Researcher: The design is a 70-residue minibinder against a bacterial acyl-CoA thioesterase.

Target: MSFEELVPESSYIVRFSDCDPFGHLNNARYIDYFINAREDHLRDTYDMDLADYAKEGLGWVVSGHDIVYVRPANYNERIVIRSSLIAMDANRLWVEMTMLNAEGTQLKAMLWSRFTPIDVRTGRRCEHPDSFIDSFKRLVLPQAAPGESLQERASRLAKALKAAEPAA

Starting design: GSYYVVYVYVSLLDGDGKPKTRFFEAPARASSKDARRFSDETAQEFYNRFRDRADDDDMISIRIEFYPAD

Here is the predicted structure of the unmutated complex.
Amino acid sequence: MSFEELVPESSYIVRFSDCDPFGHLNNARYIDYFINAREDHLRDTYDMDLADYAKEGLGWVVSGHDIVYVRPANYNERIVIRSSLIAMDANRLWVEMTMLNAEGTQLKAMLWSRFTPIDVRTGRRCEHPDSFIDSFKRLVLPQAAPGESLQERASRLAKALKAAEPAA
Amino acid sequence: GSYYVVYVYVSLLDGDGKPKTRFFEAPARASSKDARRFSDETAQEFYNRFRDRADDDDMISIRIEFYPAD
């Protein structure tokens, strides 16, 4: 598996209507940009259409978000979002997403989202089928070191990107 | 059902990711539509307060948890 298959990416322009009066992407809109990007990555890289799973009775709901904001994304800035499946079991998916500047040299934000499978017909929690687990466990890429928090991982990546920048 | 208990936690962090100041909101029960609005509004209020006080290398973290309420 190539890095590009494990960590798909896409770019977006930060829209006027998503910004606060200071011209920064509103903090709540980051999550929308992230979630929409993950859906794009699922479709474009993995040929995964959530509607097809819904026809088979399987869907997902968000059970939580943990986000760290490092630097503002600005109105009209081109940003890059990367995503990866960092863990999976019968009851949950964990996805990490990062927002970077266009050059990939500055971390804007990092998100860990937790998704719970549901039976679409009843709306109740269910388990991932064994066939789903078997098909997708090869996409799991733990990004954090054992015991590393989201906050620590975000700090580590931000520092690594800054250290890699050319001197001014 | 159609209701959630929503938790929002907001922290100001130093450049190493360690908390400098913490906030959390007491649990609120909300419809699925109102849960998103509540979490957005609460998070934005405390984000703005912390951003005004943040040093250049500081970060802000927000954790949002949704628990079904029935």

How does it sit?

Modeller: A model predicts every structure and binding effect here, with no assay behind them. The binder's fourth strand pairs with a target strand: binder Ile60, Ile62, Ile64 and Phe66 make backbone hydrogen bonds to target Tyr69, Ile67, His65 and Ser63, respectively. Alongside, the binder's helix lays Tyr47 against target Asn27 and Tyr69. Salt bridges join binder Asp16, Arg36, Arg51 and Asp57 to target Lys159, Asp32, Asp20 and Arg71, in that order.

Researcher: With this design as the baseline, would G15T+Q44L+F66Y outcompete it?

Modeller: No, it is predicted to lose badly. In the binder's loop, Thr15 keeps glycine's backbone bond to target Ser155. On the helix, Leu44 trades a hydrogen bond to target Asn26 for packing against Asn26 and Asn27, polar partners for a greasy side chain. Binder Tyr66 touches target Ser63 but loses the backbone bond. This step cannot separate their effects.

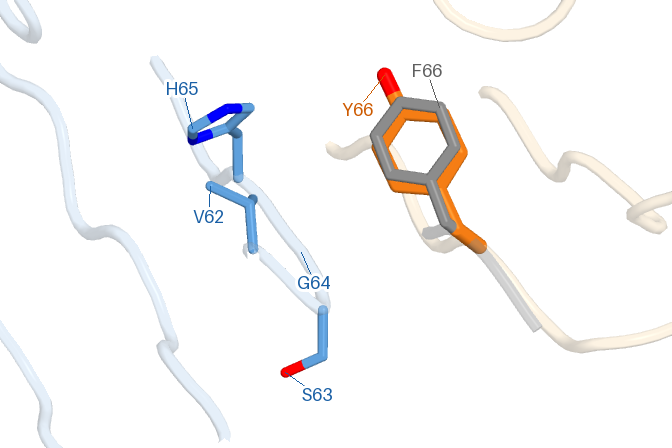
F66Y beside target Val62, Ser63, Gly64 and His65, with the old side chain gray, the new one orange and target residues blue. Only one of the repeated predictions is pictured each time, with dashes for its possible hydrogen bonds; some don't hold up in repeat predictions, and the text doesn't count them.

Researcher: After D58S+I60G+F66L, how well does it bind?

Modeller: Probably far less well, and the model finds no reliable placement. Binder Asp58, in a loop, only grazes the target in the baseline, whereas Ile60 and Phe66 hold opposite ends of the strand pairing. Flexible glycine could loosen that strand, though no edit is isolated.

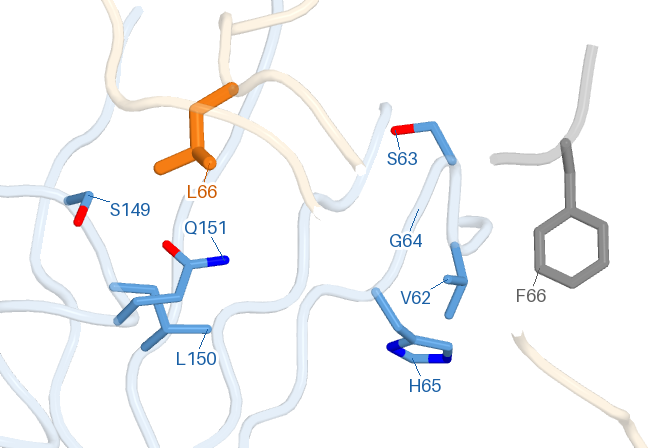
F66L laid onto the baseline pose, near target Val62 to His65 and Ser149 to Gln151.

Researcher: Does S39A bind more or less avidly than the baseline?

Modeller: More avidly, by prediction, so it becomes the baseline. Neither serine nor alanine at this binder helix position touches the target consistently, so contacts don't explain the gain. Alanine favors helices and may steady this one.

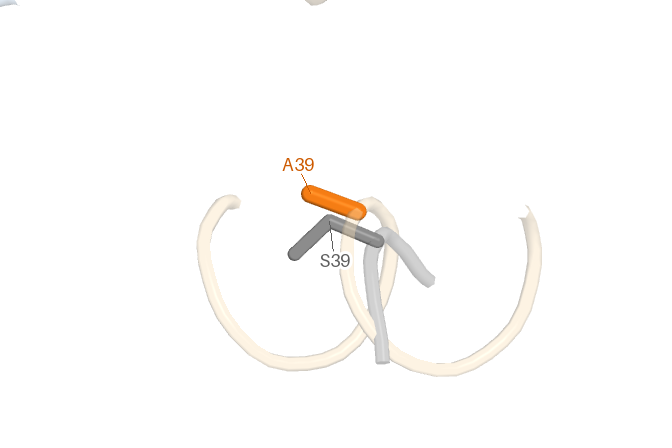
S39A, with no target residue close enough to draw.

Researcher: Assume R63H is introduced. Is binding predicted to drop?

Modeller: Yes, it is predicted to drop. On the pairing strand, binder Arg63 rests against target Asp66. Histidine keeps that contact and adds a hydrogen bond, but it is shorter and mostly uncharged, so it may complement the acid less well.

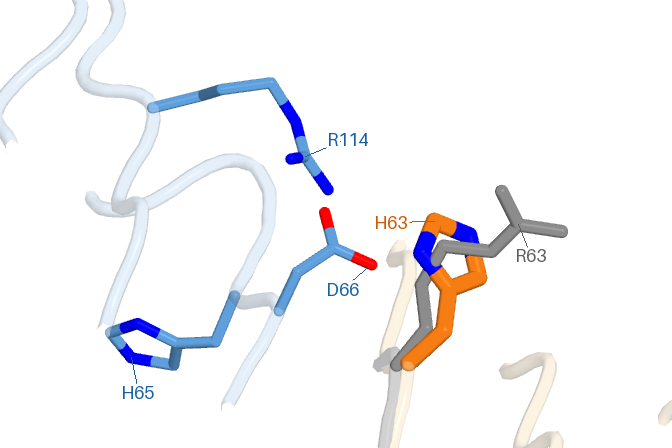
R63H beside target His65, Asp66 and Arg114.

Researcher: Would S61D outcompete the baseline?

Modeller: No, it would likely lose by a wide margin. Binder Ser61 lies against target Val68. Aspartate keeps that contact and hydrogen-bonds to target Gln151, but farther along the strand binder Phe66 loses its backbone bond to target Ser63. A charge beside hydrophobic valine, on a residue poorly suited to strands, may unsettle the pairing.

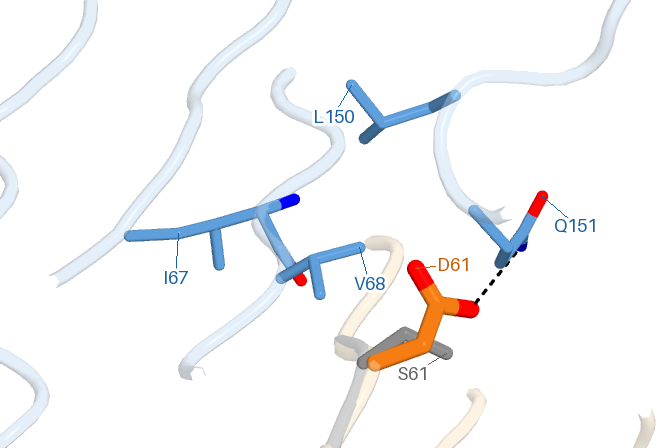
S61D among target Ile67, Val68, Leu150 and Gln151.

Researcher: How well does it bind after I60N?

Modeller: Probably much less well, with no dependable docked structure. Binder Ile60 bonds to target Tyr69 through its backbone, which asparagine could also do in principle. I infer that branched, hydrophobic isoleucine helps hold the strand in shape, which would fit the earlier glycine variant too.

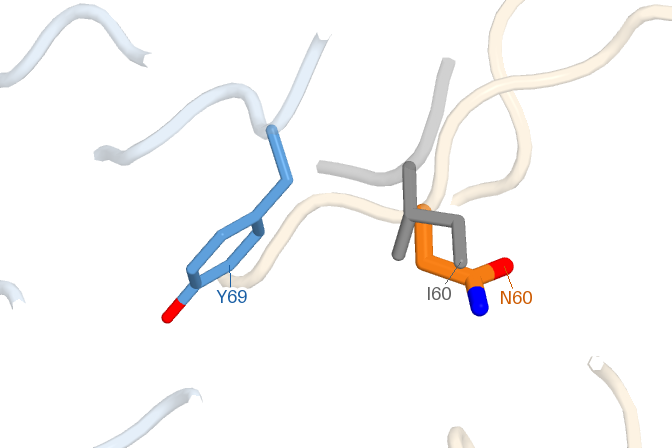
I60N laid onto the baseline pose, beside target Tyr69.

Researcher: Is I62V a more or less avid binder?

Modeller: About equally avid in the model, so the baseline stays. Valine preserves the backbone pairing with target Ile67 and the packing on target Tyr69, although binder Gln44 loses a hydrogen bond to target Asn27. Both side chains are branched strand formers, and isoleucine's extra carbon seems dispensable.

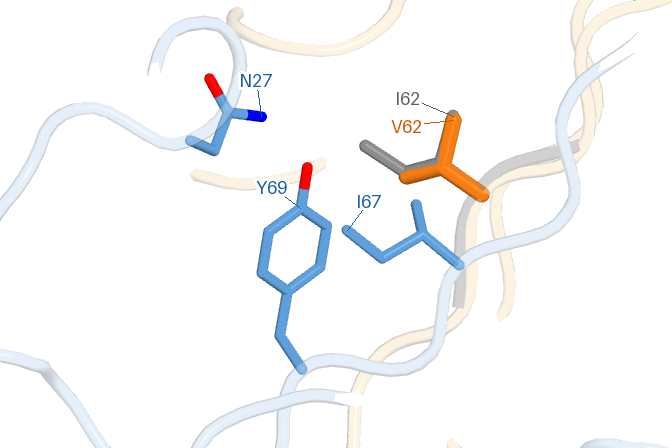
I62V beside target Asn27, Ile67 and Tyr69.

Researcher: Suppose we introduce Q44N. Does predicted binding fall?

Modeller: No, it rises, and this is the new baseline. Binder Gln44 hydrogen-bonds to target Asn26 and Asn27, while the shorter asparagine only brushes them. Lost bonds don't explain a gain, but perhaps a compact polar group lets the helix settle more comfortably.

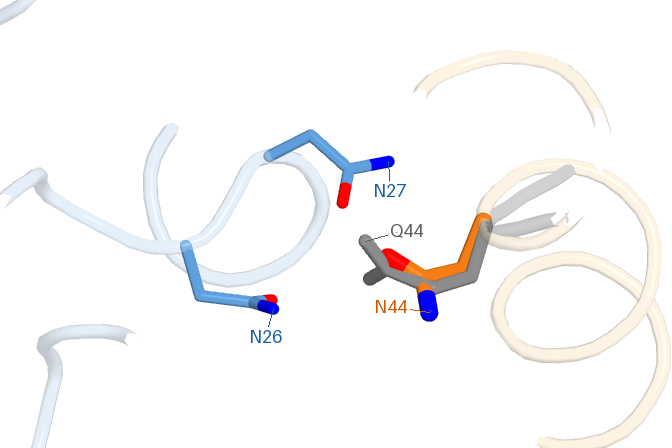
Q44N facing target Asn26 and Asn27.

Researcher: Would A43L beat the baseline for the target?

Modeller: No, it is expected to fall far behind. On the binder's helix, Ala43 scarcely reaches target Asn27, while leucine presses on target Asn27, Ala28 and Tyr69. Meanwhile, binder Arg36 loses a bond to target Ala28's backbone, and binder Met59 leaves target Ser155. The added bulk probably wedges the binder out of position.

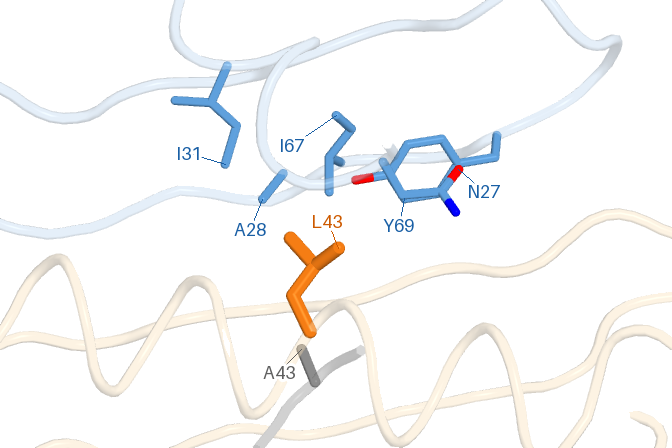
A43L among target Asn27, Ala28, Ile31, Ile67 and Tyr69.

Researcher: After G15S, how well does it bind?

Modeller: Probably about as well as before. The binder's loop keeps its hydrogen bond to target Ser155. That bond uses the backbone, and a small side chain apparently fits without adding anything.

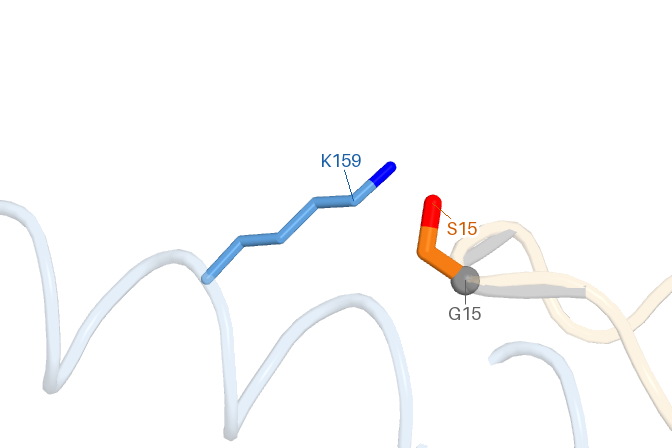
G15S near target Lys159.

Researcher: Does V10G make it more or less avid?

Modeller: It is predicted to be about equally avid. This position in the binder's first strand has no lasting target contact either way. Elsewhere, binder Ser61 gains a bond to target Gln151 and binder Arg36 loses its bond to target Ala28. The baseline keeps valine.

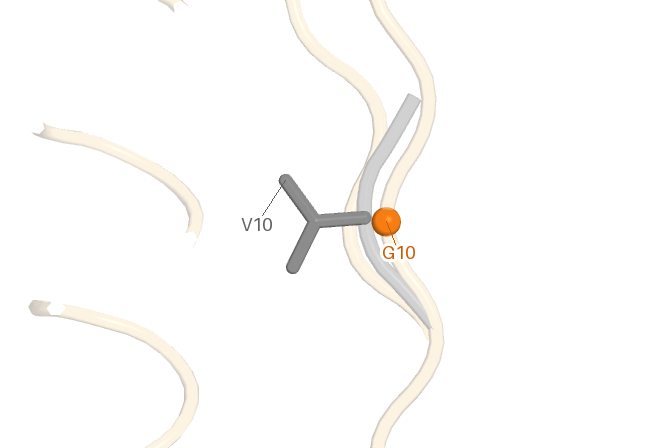
V10G, with no target residue near enough to show.

Researcher: Assume F66Y alone. Is binding predicted to drop?

Modeller: No, it is predicted to stay level, and it is not carried forward here. Binder Tyr66 keeps the backbone bond and packing with target Ser63, while losing phenylalanine's contact with target Val62. This hints that G15T or Q44L drove the first step's loss, though the baseline has since changed.

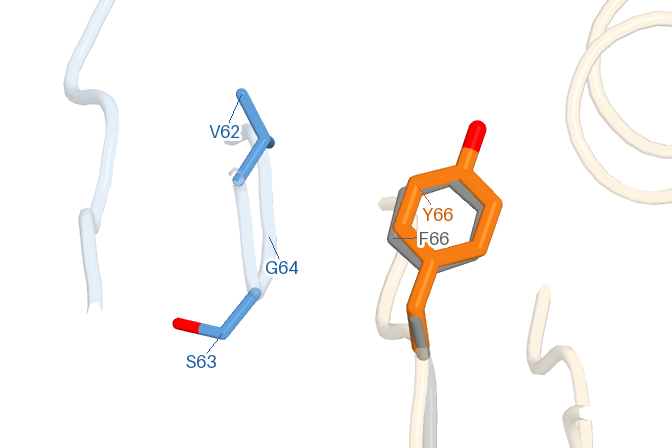
F66Y beside target Val62, Ser63 and Gly64.

Researcher: Would Y47V outcompete the baseline?

Modeller: No, the prediction is a heavy loss. Valine on the binder's helix still touches target Asn27 and Tyr69, so the partners alone don't explain it. A broad aromatic ring presumably covers them better, and valine is also a poorer helix former.

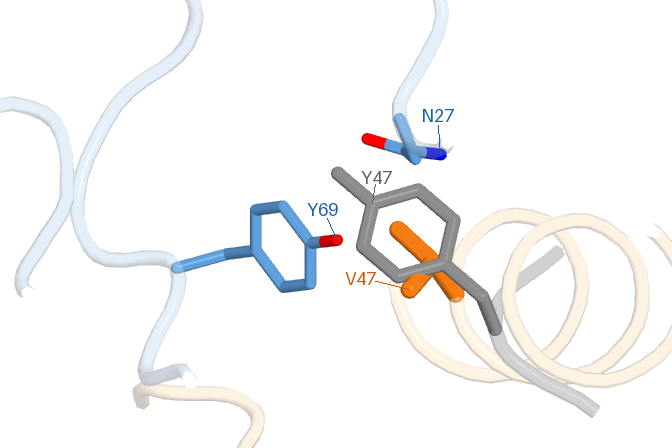
Y47V against target Asn27 and Tyr69.

Researcher: How does it bind after D56H+I60M+R63M?

Modeller: Probably far less well, although the main contacts survive. Binder His56, in a loop, still makes a backbone bond with target Arg71, Met60 pairs with target Tyr69, and Met63 touches target Asp66. However, charges complementary to Arg71 and Asp66 are gone, as is the branching at binder position 60. Any of these could contribute.

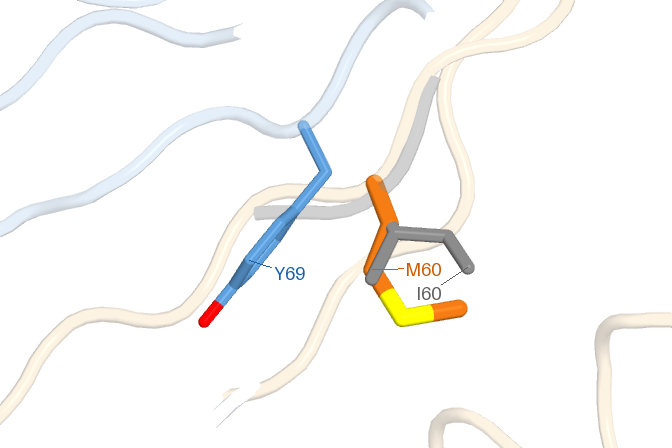
I60M beside target Tyr69.

Researcher: Now that the baseline carries Asn44, is I62V more or less avid?

Modeller: About equally avid again, as modelled. Binder Val62 pairs with target Ile67 and packs on target Tyr69 just as isoleucine does, so the tolerance holds in both backgrounds. The baseline is unchanged.

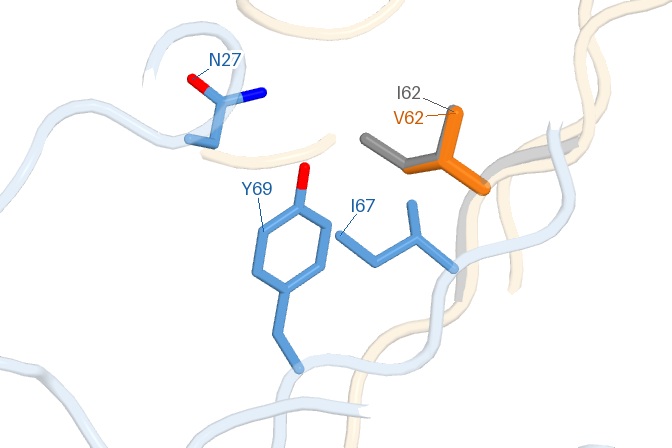
I62V with target Asn27, Ile67 and Tyr69.

Researcher: Assume D16A+R63L+I64W. Does predicted binding drop?

Modeller: Yes, steeply. Binder Ala16 gives up the salt bridge to target Lys159, and Leu63 meets target Asp66 without a positive charge. Binder Trp64 keeps its pairing with target His65 and reaches target Ile31, but binder Phe66 loses its backbone bond to target Ser63. Lost charge pairing and crowding are both plausible causes.

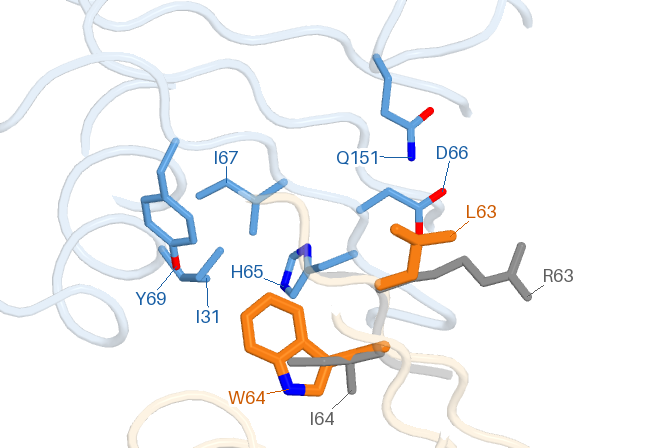
I64W and R63L near target Ile31, His65, Asp66, Ile67, Tyr69 and Gln151.

Researcher: Would R36K+I62V+F66Y outcompete the baseline?

Modeller: Yes, plausibly it would, and all three edits enter the baseline. On the binder's helix, Lys36 keeps the salt bridge to target Asp32 but sheds arginine's contacts with target Ala28 and Ile31. Binder Val62 and Tyr66 preserve the strand contacts. Each of those two is neutral alone, which points toward lysine, but R36K is never isolated and the edits may cooperate.

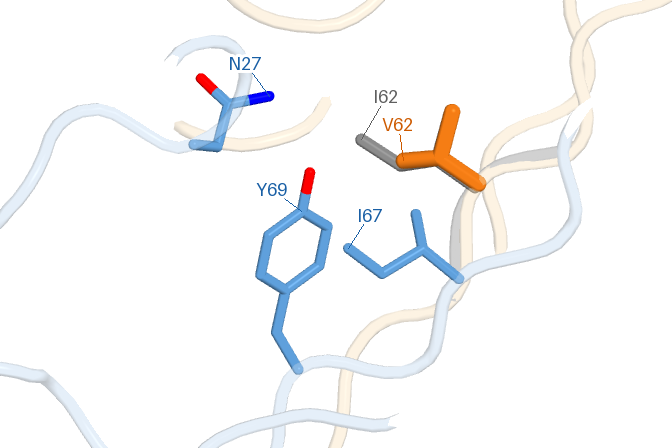
I62V alongside target Asn27, Ile67 and Tyr69.

Researcher: After G15L+D58N+R63E, how well does it bind?

Modeller: Probably far less well, and no convincing complex emerges. In the baseline, binder Arg63 forms a salt bridge with target Asp66, despite target Arg114 nearby, so glutamate would set acid against acid. Leucine may also crowd the binder loop that bonds to target Ser155, while Asn58 removes a charge near target Arg71. Their shares remain unknown.

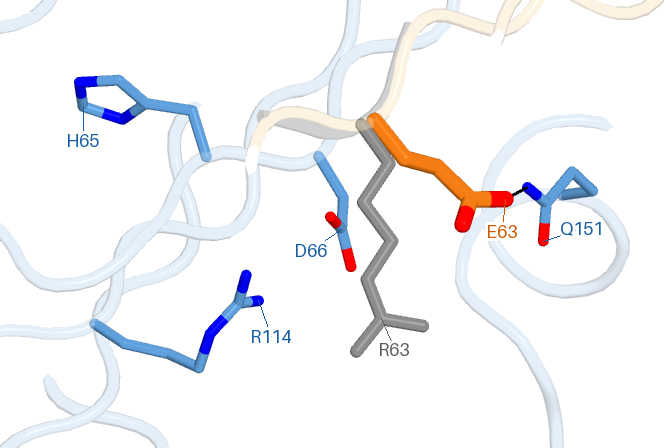
R63E laid onto the baseline pose, near target His65, Asp66, Arg114 and Gln151.

Researcher: Which design comes out best overall?

Modeller: The one carrying R36K+S39A+Q44N+I62V+F66Y, predicted to bind far better than the start, with a confidently modelled interface. In it, binder Asn44 does hydrogen-bond to target Asn27, and binder Pro68 rests on target Arg125.

Final design: GSYYVVYVYVSLLDGDGKPKTRFFEAPARASSKDAKRFADETANEFYNRFRDRADDDDMISVRIEYYPAD

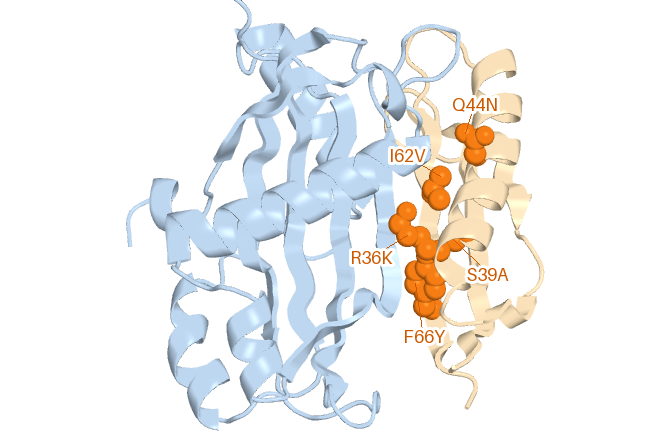
The final complex, with the target pale blue, the binder pale orange and side chains differing from the start as orange spheres.

Researcher: So what does this target want from a binder?

Modeller: The predictions favor an intact strand paired along target Ser63 to Tyr69. On the binder, that means isoleucine at 60, small neutral serine at 61, isoleucine or valine at 62, arginine at 63 facing target Asp66, and phenylalanine or tyrosine at 66.

On the binder's helix, they favor tyrosine at 47 over target Asn27 and Tyr69, alanine at 39 and 43, and short polar asparagine at 44. Position 36 carries a positive charge toward target Asp32, as lysine in the best design. That design also retains the salt bridges from binder Asp16, Arg51 and Asp57, and its loop position 15 appears to accept glycine or serine.

The modelled losses argue against bulk at binder position 43, an acid at 61, shrinking Tyr47, and replacing Ile60 or Arg63. Bulk at 15 or 64 is suspect too, though seen only in combinations. Extra contacts alone are a poor guide, since several variants gain them while their predicted binding falls.